User: What surface of holo-[acyl-carrier-protein] synthase from Kocuria are we covering with this nanobody?

Target: MTVREPQAELVRVGVDLVETEKLARLAERFPDRLLDLFTAAELAYALRGGRRKGERLAARFAAKEAAFKALGTGMSRGVGWTEIGIERELSGRPRLELTGRAAATAARLGLTGADVSLSHTRDYAIAHVVLYAAASERGTTAAPAPPCGPSRWGAPVPDAPAATTTS

Starting nanobody: QVQLVESGGGLVQAGGSLRLSCAASGSISRIIAMGWYRQAPGKQREVVATSLEGNENLYADSVKGRFTISRDNDKNTVDLQMNNLKPEDTADYYCRAGILTTTGRDRSYWGQGTQVTVSS

Predicted complex (target, then binder):
Amino acid sequence: MTVREPQAELVRVGVDLVETEKLARLAERFPDRLLDLFTAAELAYALRGGRRKGERLAARFAAKEAAFKALGTGMSRGVGWTEIGIERELSGRPRLELTGRAAATAARLGLTGADVSLSHTRDYAIAHVVLYAAASERGTTAAPAPPCGPSRWGAPVPDAPAATTTS
Amino acid sequence: QVQLVESGGGLVQAGGSLRLSCAASGSISRIIAMGWYRQAPGKQREVVATSLEGNENLYADSVKGRFTISRDNDKNTVDLQMNNLKPEDTADYYCRAGILTTTGRDRSYWGQGTQVTVSS
Repeated sequence: MTVREPQAELVRVGVDLVETEKLARLAERFPDRLLDLFTAAELAYALRGGRRKGERLAARFAAKEAAFKALGTGMSRGVGWTEIGIERELSGRPRLELTGRAAATAARLGLTGADVSLSHTRDYAIAHVVLYAAASERGTTAAPAPPCGPSRWGAPVPDAPAATTTS
Repeated sequence: QVQLVESGGGLVQAGGSLRLSCAASGSISRIIAMGWYRQAPGKQREVVATSLEGNENLYADSVKGRFTISRDNDKNTVDLQMNNLKPEDTADYYCRAGILTTTGRDRSYWGQGTQVTVSS
């Protein structure tokens, strides 16, 4: 009798739930932390939200936490908050983008894609992050990329200034 | 590639005024936030003032009413007008900006700092 080892599951999931008031208070009391937590694009979107600024910040914060959980890492492992970003497509659909050490971690884990879903009530925002690797179509050899492959996911951009953080 | 350069620091008597300026240059599409931080010897760096996109200006309690932040989006500058300066305002002052670059990367950037000394 042979016990077969289970095939590796190349799906990683993270979820996080965040109070919208927590982020509204953070923005009000600790405005300097906004640049530590959010990308410029995320702040631009949230600041245009008016009364919904707190909801927009909370959703992005939850998405970053969910992504940390899916990666199995966090701030203590050198992945920064702004290395996980939430872009908006023209349709308004959210899209997860990883850069820097977050992207390097995903690549080391063999992950090739990501998806994210956001939802909220007045009081809470929730984010679900799925990171995955598509199964190789013909074994372990990476398929040659066709000339048109618009996937932005696995192409980390060198982060020149990661050099200096003054604390 | 974005660079922030501060200017305007110096020595001033208590009660006096000083104007700091920070200019951002490089591959800039939009500046989402620009502001000023300071660090006195032996102390932690603290926020002084931040100008957010949409004309929202935020100030530390210790400088409200004395300092005014203003930004010029055409010149990519942020200025800090510091009035009624106190010896406690003596510090290295640093510009910080959240910037969306023309390559689509958005990042937070720091300047090299400018020294402000307020003599009693």

Expert: The site is a mostly helical patch, bordered by loop and strand residues, although the starting nanobody has no dependable placement. All structures and binding outcomes here are computed estimates, not measurements. Numbering runs sequentially along each chain, without an antibody scheme. Each variant is compared with the template, the best design so far.

User: What does Glu53→Asp/Ile99→Leu do to the nanobody?

Expert: Neither residue, in CDR2 and CDR3 respectively, has contacts that can be assigned yet. The variant is inferior by the score. Its placement is also uncertain, leaving the loss unexplained.

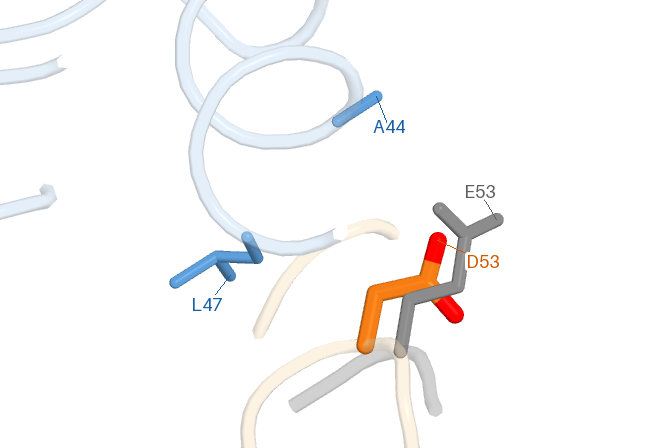
Glu53→Asp near target Ala44 and Leu47, with the old side chain gray, the new one orange and target residues blue. The close-ups each come from a single predicted structure, whose polar contacts are dashed; the text follows the consensus of the predictions, so the two can differ.

User: And Leu52→Lys/Gly98→Phe?

Expert: These also lie in CDR2 and CDR3, without known partners. The result is a predicted loss. Adding charge and bulk yields no reliable pose from which to read a cause.

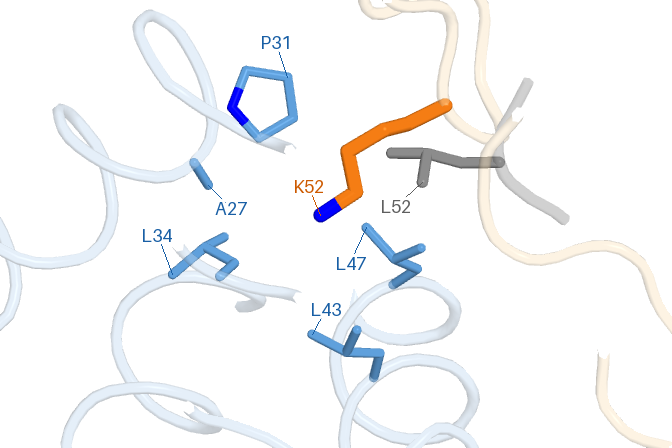
Leu52→Lys near target Pro31, Leu34 and Leu47.

User: What about Leu58→Phe/Arg107→Gly?

Expert: Leu58 in CDR2 and Arg107 in CDR3 likewise have no established contacts. This pair is predicted to improve binding greatly and becomes the template. A credible pose appears, with Phe58 against target Pro31 and Gly107 grazing target Ala40. Aromatic rings stack well on proline, and removing a long, charged side chain may let CDR3 approach, but their contributions cannot be separated.

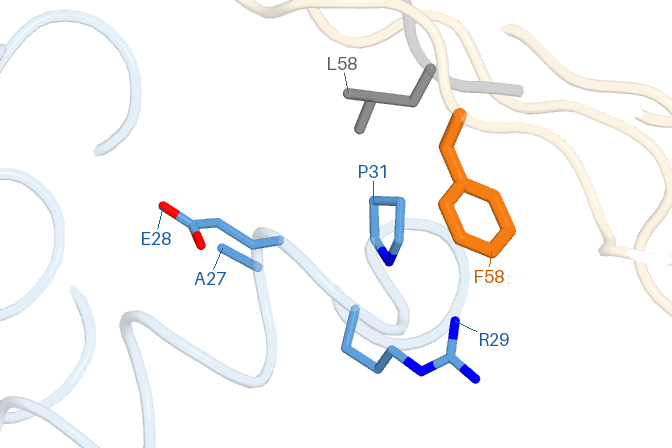
Leu58→Phe with target Ala27, Glu28, Arg29 and Pro31.

User: How does Thr50→Ser/Leu52→Ile fare?

Expert: Both CDR2 residues rest on target Pro31, and Leu52 also reaches target Leu47. The score puts this variant below the template. Ser50 only skims the proline and Ile52 loses Leu47, so thinner nonpolar packing is a plausible cause.

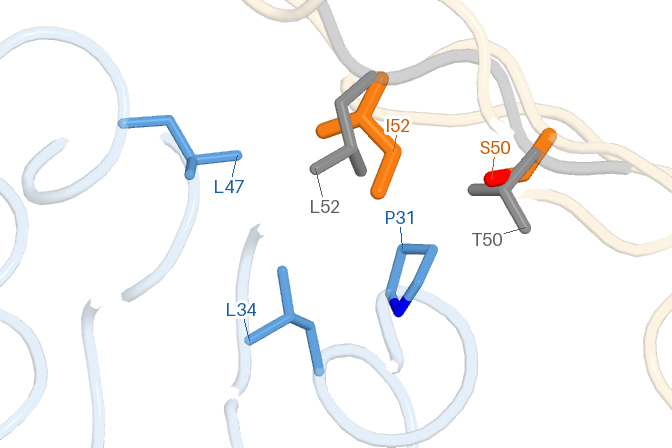
Leu52→Ile/Thr50→Ser near target Pro31, Leu34 and Leu47, with the old binder laid onto the new pose.

User: What happens with Leu100→Ile/Ser108→Thr?

Expert: In CDR3, Leu100 covers target Ala40 and Ala41, while Ser108 brushes target Leu35. The pair is predicted to impair binding. Those contacts persist, but target Lys53 trades a hydrogen bond with binder Asn55 for a salt bridge with binder Glu56. This does not clearly explain the loss.

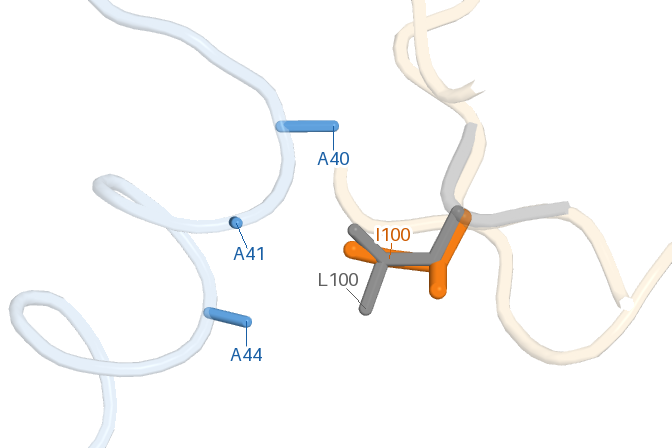
Leu100→Ile beside target Ala40, Ala41 and Ala44, with the old binder superposed on the new pose.

User: And Glu53→Ile/Asn55→Leu in CDR2?

Expert: Binder Glu53 hardly reaches target Leu47, and Asn55 hydrogen-bonds to target Lys53. The variant is superior by the score and is carried forward. Ile53 now lies against Leu47, and Leu55 nestles among target Ala27, Leu47 and Lys53. Binder Ile32 gains target Ala40, while binder Thr50 and Leu52 leave Pro31 for target Asp32 and Leu34, respectively. Burying this largely nonpolar surface probably outweighs the lost hydrogen bond.

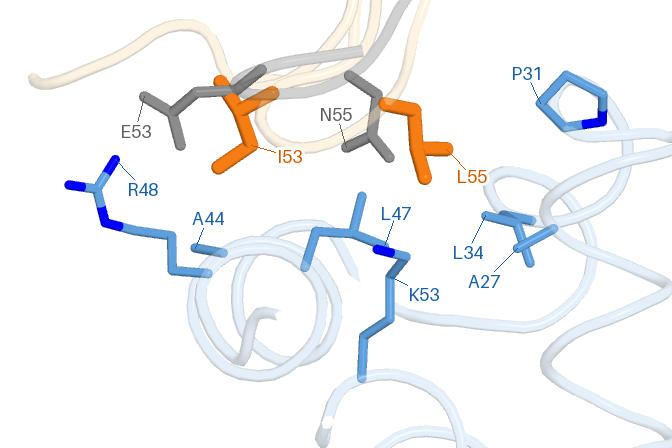
Asn55→Leu/Glu53→Ile near target Ala27, Leu47 and Lys53, with the old binder laid onto the new pose.

User: What comes of Arg30→Phe/Ser108→Gln?

Expert: Arg30 in CDR1 sits near the like-charged target Arg48, and Ser108 lightly touches target Leu35. Together the replacements bring a predicted loss. Phe30 leans on Arg48 and Gln108 hydrogen-bonds to the Leu35 backbone, but the pose shifts. Binder Phe58 gains target Asp32 as binder Tyr37 loses it, and binder Ile53 leaves target Leu47. The disrupted packing may cancel the local benefits.

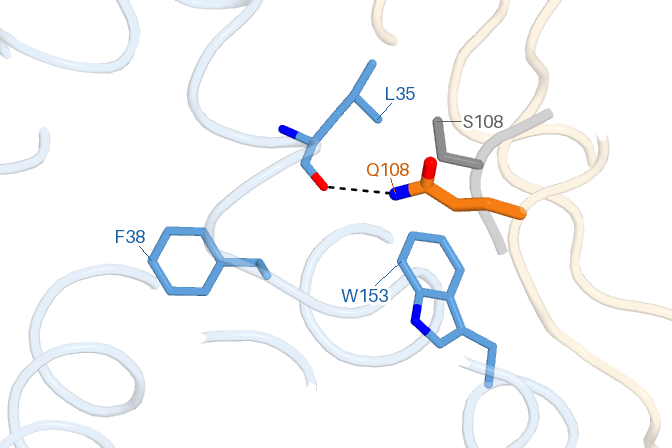
Ser108→Gln with target Leu35, Phe38 and Trp153.

User: What about Leu52→Ile/Asn57→Leu?

Expert: Leu52 touches target Leu34 and Leu47, while its CDR2 neighbor Asn57 has no consistent partner. The score is essentially unchanged, and the template stays. Ile52 moves to target Pro31, perhaps offsetting its lost contacts, and Leu57 finds no lasting partner either.

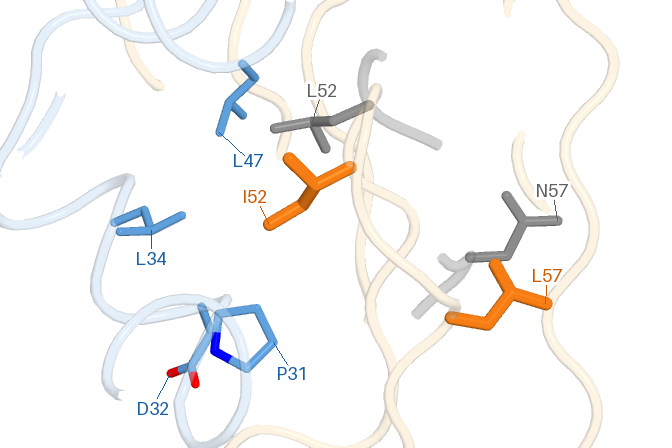
Leu52→Ile/Asn57→Leu near target Pro31, Asp32, Leu34 and Leu47.

User: And Leu100→Ile/Asp106→Ser?

Expert: Leu100 lies over target Ala40 and Ala41, which Asp106 in CDR3 just grazes. Predicted binding holds about level, so neither is kept. Ile100 retains both alanines, while Ser106 meets target Thr39 and Ala40 and hydrogen-bonds to the Ala41 backbone. Binder Ile53 loses target Leu47, possibly balancing that gain.

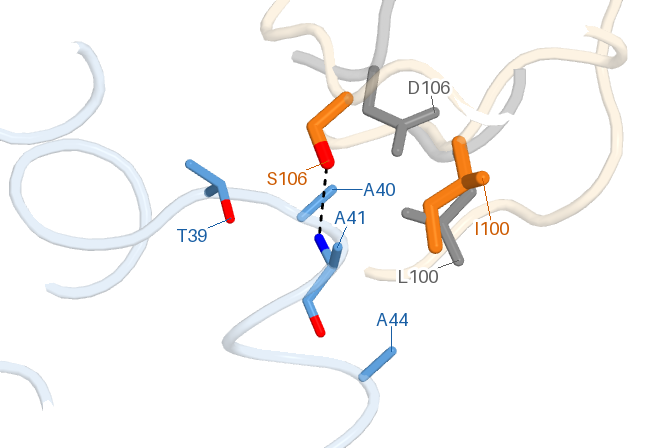
Leu100→Ile/Asp106→Ser beside target Thr39, Ala40, Ala41 and Ala44.

User: How does Phe58→Val/Gly107→Ile compare?

Expert: Phe58 rests on target Pro31, and Gly107 skims target Ala40. The variant roughly ties the template, which remains. Both contacts survive. Binder Arg96 and Asp106 gain hydrogen bonds to the target backbone at Leu35 and Ala40, while binder Ile32 loses target Ala44. Apparently neither the ring nor the glycine is indispensable.

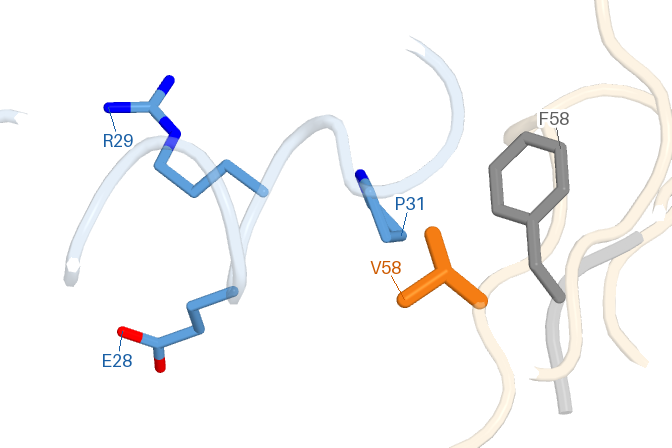
Phe58→Val with target Glu28, Arg29 and Pro31.

User: What if Leu52→Ile/Leu100→Ile are combined?

Expert: Leu52 contacts target Leu34 and Leu47, and Leu100 contacts target Ala40 and Ala41. There is no clear predicted change, and the leucines stay. Ile52 again switches to target Pro31, Ile100 keeps its partners, and binder Ile53 loses Leu47. Both positions seem to tolerate either isomer, suggesting that the earlier losses involved the accompanying replacements or the different template.

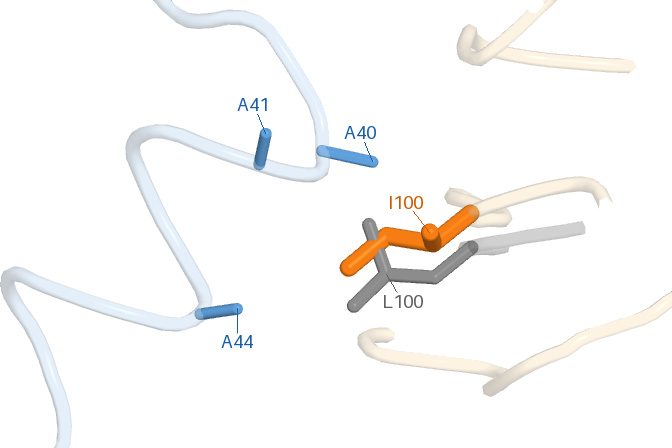
Leu100→Ile next to target Ala40, Ala41 and Ala44.

User: What does Ala33→Ile/Ser108→Gly do?

Expert: Ala33 in CDR1 sits against target Leu35, which Ser108 touches lightly. This variant is far inferior by the score. Ile33 still meets Leu35, but Gly108 has no stable contact, and binder Ile32, Thr50 and Leu52 lose target Ala40, Asp32 and Leu34, respectively. The larger side chain may wedge the surfaces apart, though glycine could also loosen CDR3.

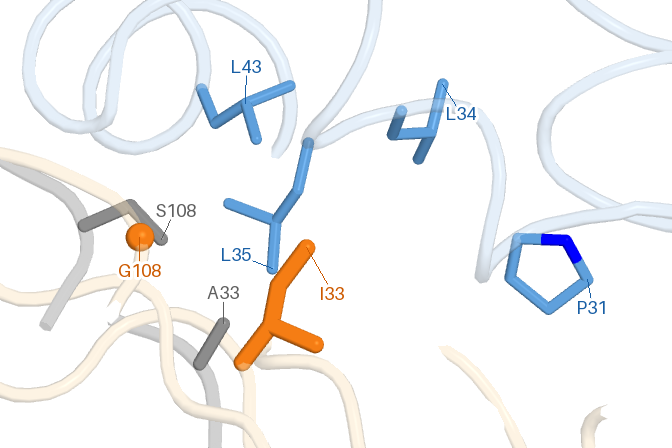
Ala33→Ile/Ser108→Gly near target Pro31, Leu34, Leu35 and Leu43.

User: And Arg30→Asp/Asp106→Tyr?

Expert: Arg30 is close to the positive target Arg48, and Asp106 brushes target Ala40 and Ala41. A predicted loss follows. Asp30 forms a salt bridge with Arg48, and Tyr106 spreads over both alanines and target Ala44. However, the pose moves: binder Ile32 and Leu100 lose Ala40, and binder Tyr37 loses target Asp32. The bulky tyrosine may be displacing its neighbors.

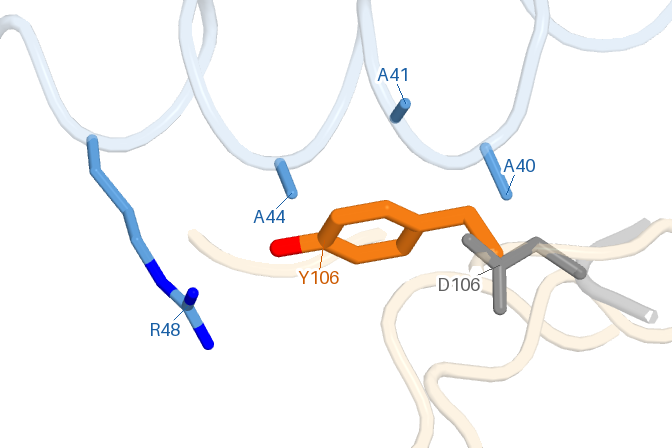
Asp106→Tyr with target Ala40, Ala41, Ala44 and Arg48.

User: What about Ile32→Val/Phe58→Tyr?

Expert: Binder Ile32 in CDR1 touches target Ala40, Leu43 and Ala44, and Phe58 touches target Pro31. The score is comparable, leaving the template in place. Val32 gives up Leu43 but holds the alanines, and Tyr58 stays on the proline. These conservative replacements seem to preserve enough packing.

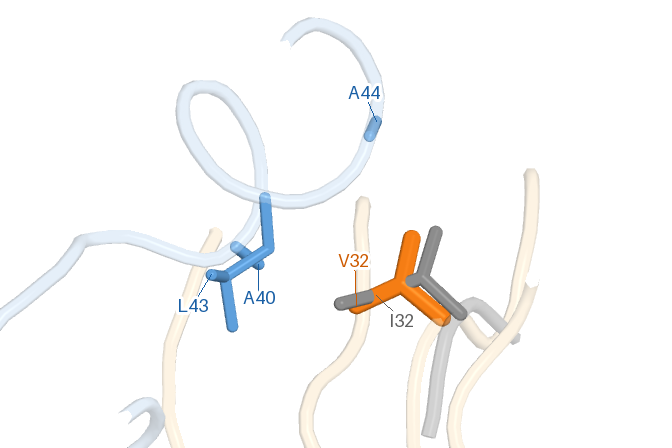
Ile32→Val beside target Ala40, Leu43 and Ala44.

User: How does Arg30→Glu/Thr101→Leu fare?

Expert: Arg30 faces the like charge of target Arg48, while Thr101 in CDR3 has no regular partner. This is a predicted gain, and the variant becomes the template. Glu30 forms a salt bridge with Arg48, while Leu101 remains unengaged. The pose shifts, adding hydrogen bonds from the binder Gly54 backbone to target Lys53 and from binder Arg96 to the target Leu35 backbone, plus a salt bridge between binder Arg105 and target Glu97. Charge pairing probably helps, but Asp30 made that bridge in an inferior variant, so glutamate's reach or the companion replacements may matter.

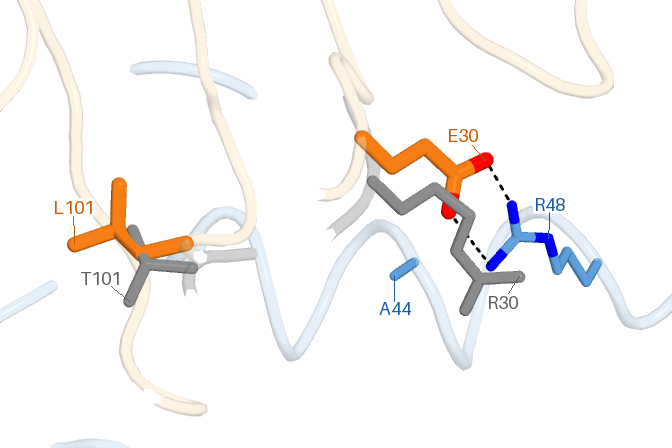
Arg30→Glu/Thr101→Leu near target Ala44 and Arg48.

User: And Arg96→Trp/Asp106→Ile?

Expert: Arg96 in CDR3 lies against target Leu35, hydrogen-bonds to its backbone and forms a salt bridge with target Asp36. Asp106 now covers target Ala40 and Ala41, bonding to the latter's backbone, near the like-charged target Glu87. The pair is predicted to impair binding severely. No trustworthy pose remains, probably because polar anchors give way to nonpolar bulk.

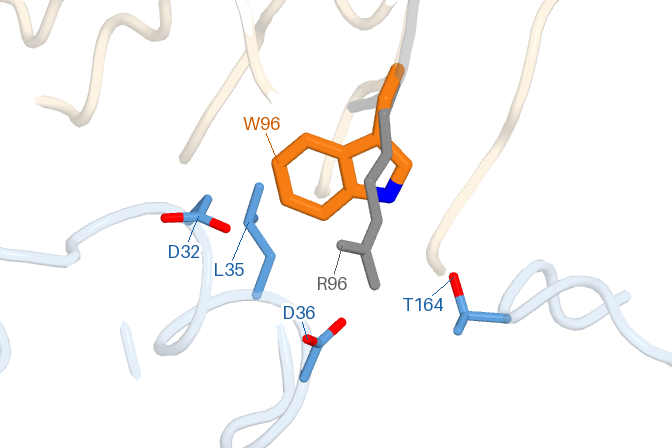
Arg96→Trp near target Asp32, Leu35 and Asp36, with the variant laid onto the earlier design's pose.

User: What happens with Ile32→Trp/Asp106→Thr?

Expert: Binder Ile32 rests on target Leu43 and Ala44, and Asp106 holds target Ala40 and Ala41. The predicted loss is large. The nanobody adopts a different pose, with Trp32 against target Leu35, Phe38 and Leu43, and Thr106 against Ala40 and Leu43 without the backbone hydrogen bond. Tryptophan may be too big for the original spot, though its effect is not isolated.

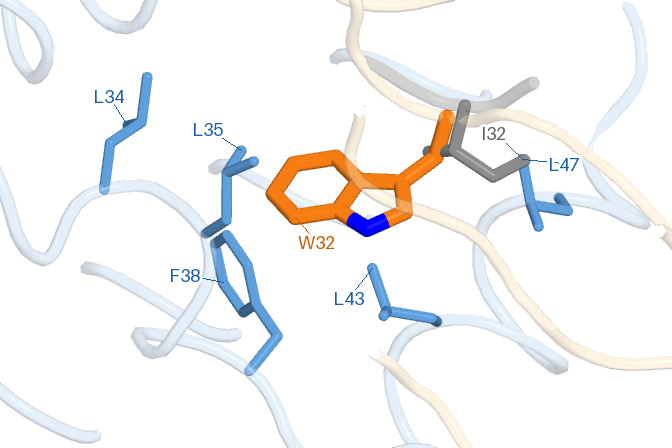
Ile32→Trp among target Leu34, Leu35, Phe38 and Leu43, with the old binder laid onto the new pose.

User: Which design is best overall, and what does this target want?

Expert: The best carries Arg30→Glu/Glu53→Ile/Asn55→Leu/Leu58→Phe/Thr101→Leu/Arg107→Gly. It is far superior to the start by the score, with a confidently modelled interface.

Final nanobody: QVQLVESGGGLVQAGGSLRLSCAASGSISEIIAMGWYRQAPGKQREVVATSLIGLENFYADSVKGRFTISRDNDKNTVDLQMNNLKPEDTADYYCRAGILLTTGRDGSYWGQGTQVTVSS

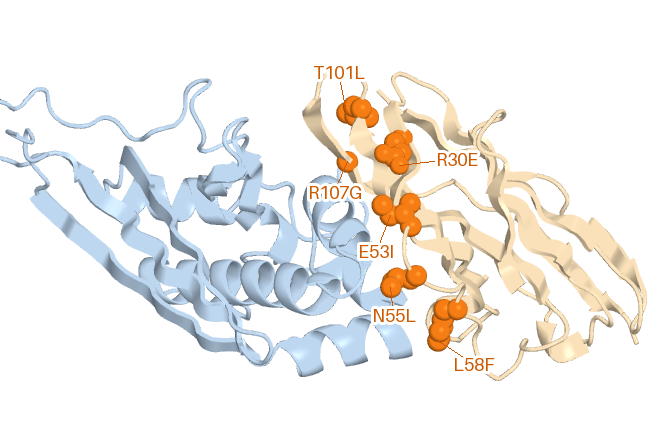
The whole final complex, with the target pale blue, the binder pale orange and side chains that differ from the start as orange spheres.

The predictions favor medium-sized nonpolar side chains over the target's helices: binder positions 52, 53 and 55 around target Leu47, 32 on Leu43 and Ala44, and 100 on Ala40 and Ala41. A ring or valine at binder 58 suits target Pro31, and small Ala33 fits against target Leu35. Binder Tyr37, Val47 and Thr50 cover target Asp32.

Around this core, they favor complementary charges, pairing binder Glu30, Arg96 and Arg105 with target Arg48, Asp36 and Glu97, respectively. Binder 106 appears to suit aspartate or serine, which can hydrogen-bond to the target Ala41 backbone.

They argue against extra bulk at binder 32, 33 or 106, against removing Arg96, and against new contacts that cost existing packing. Because the replacements come in pairs, each single-position preference remains an inference.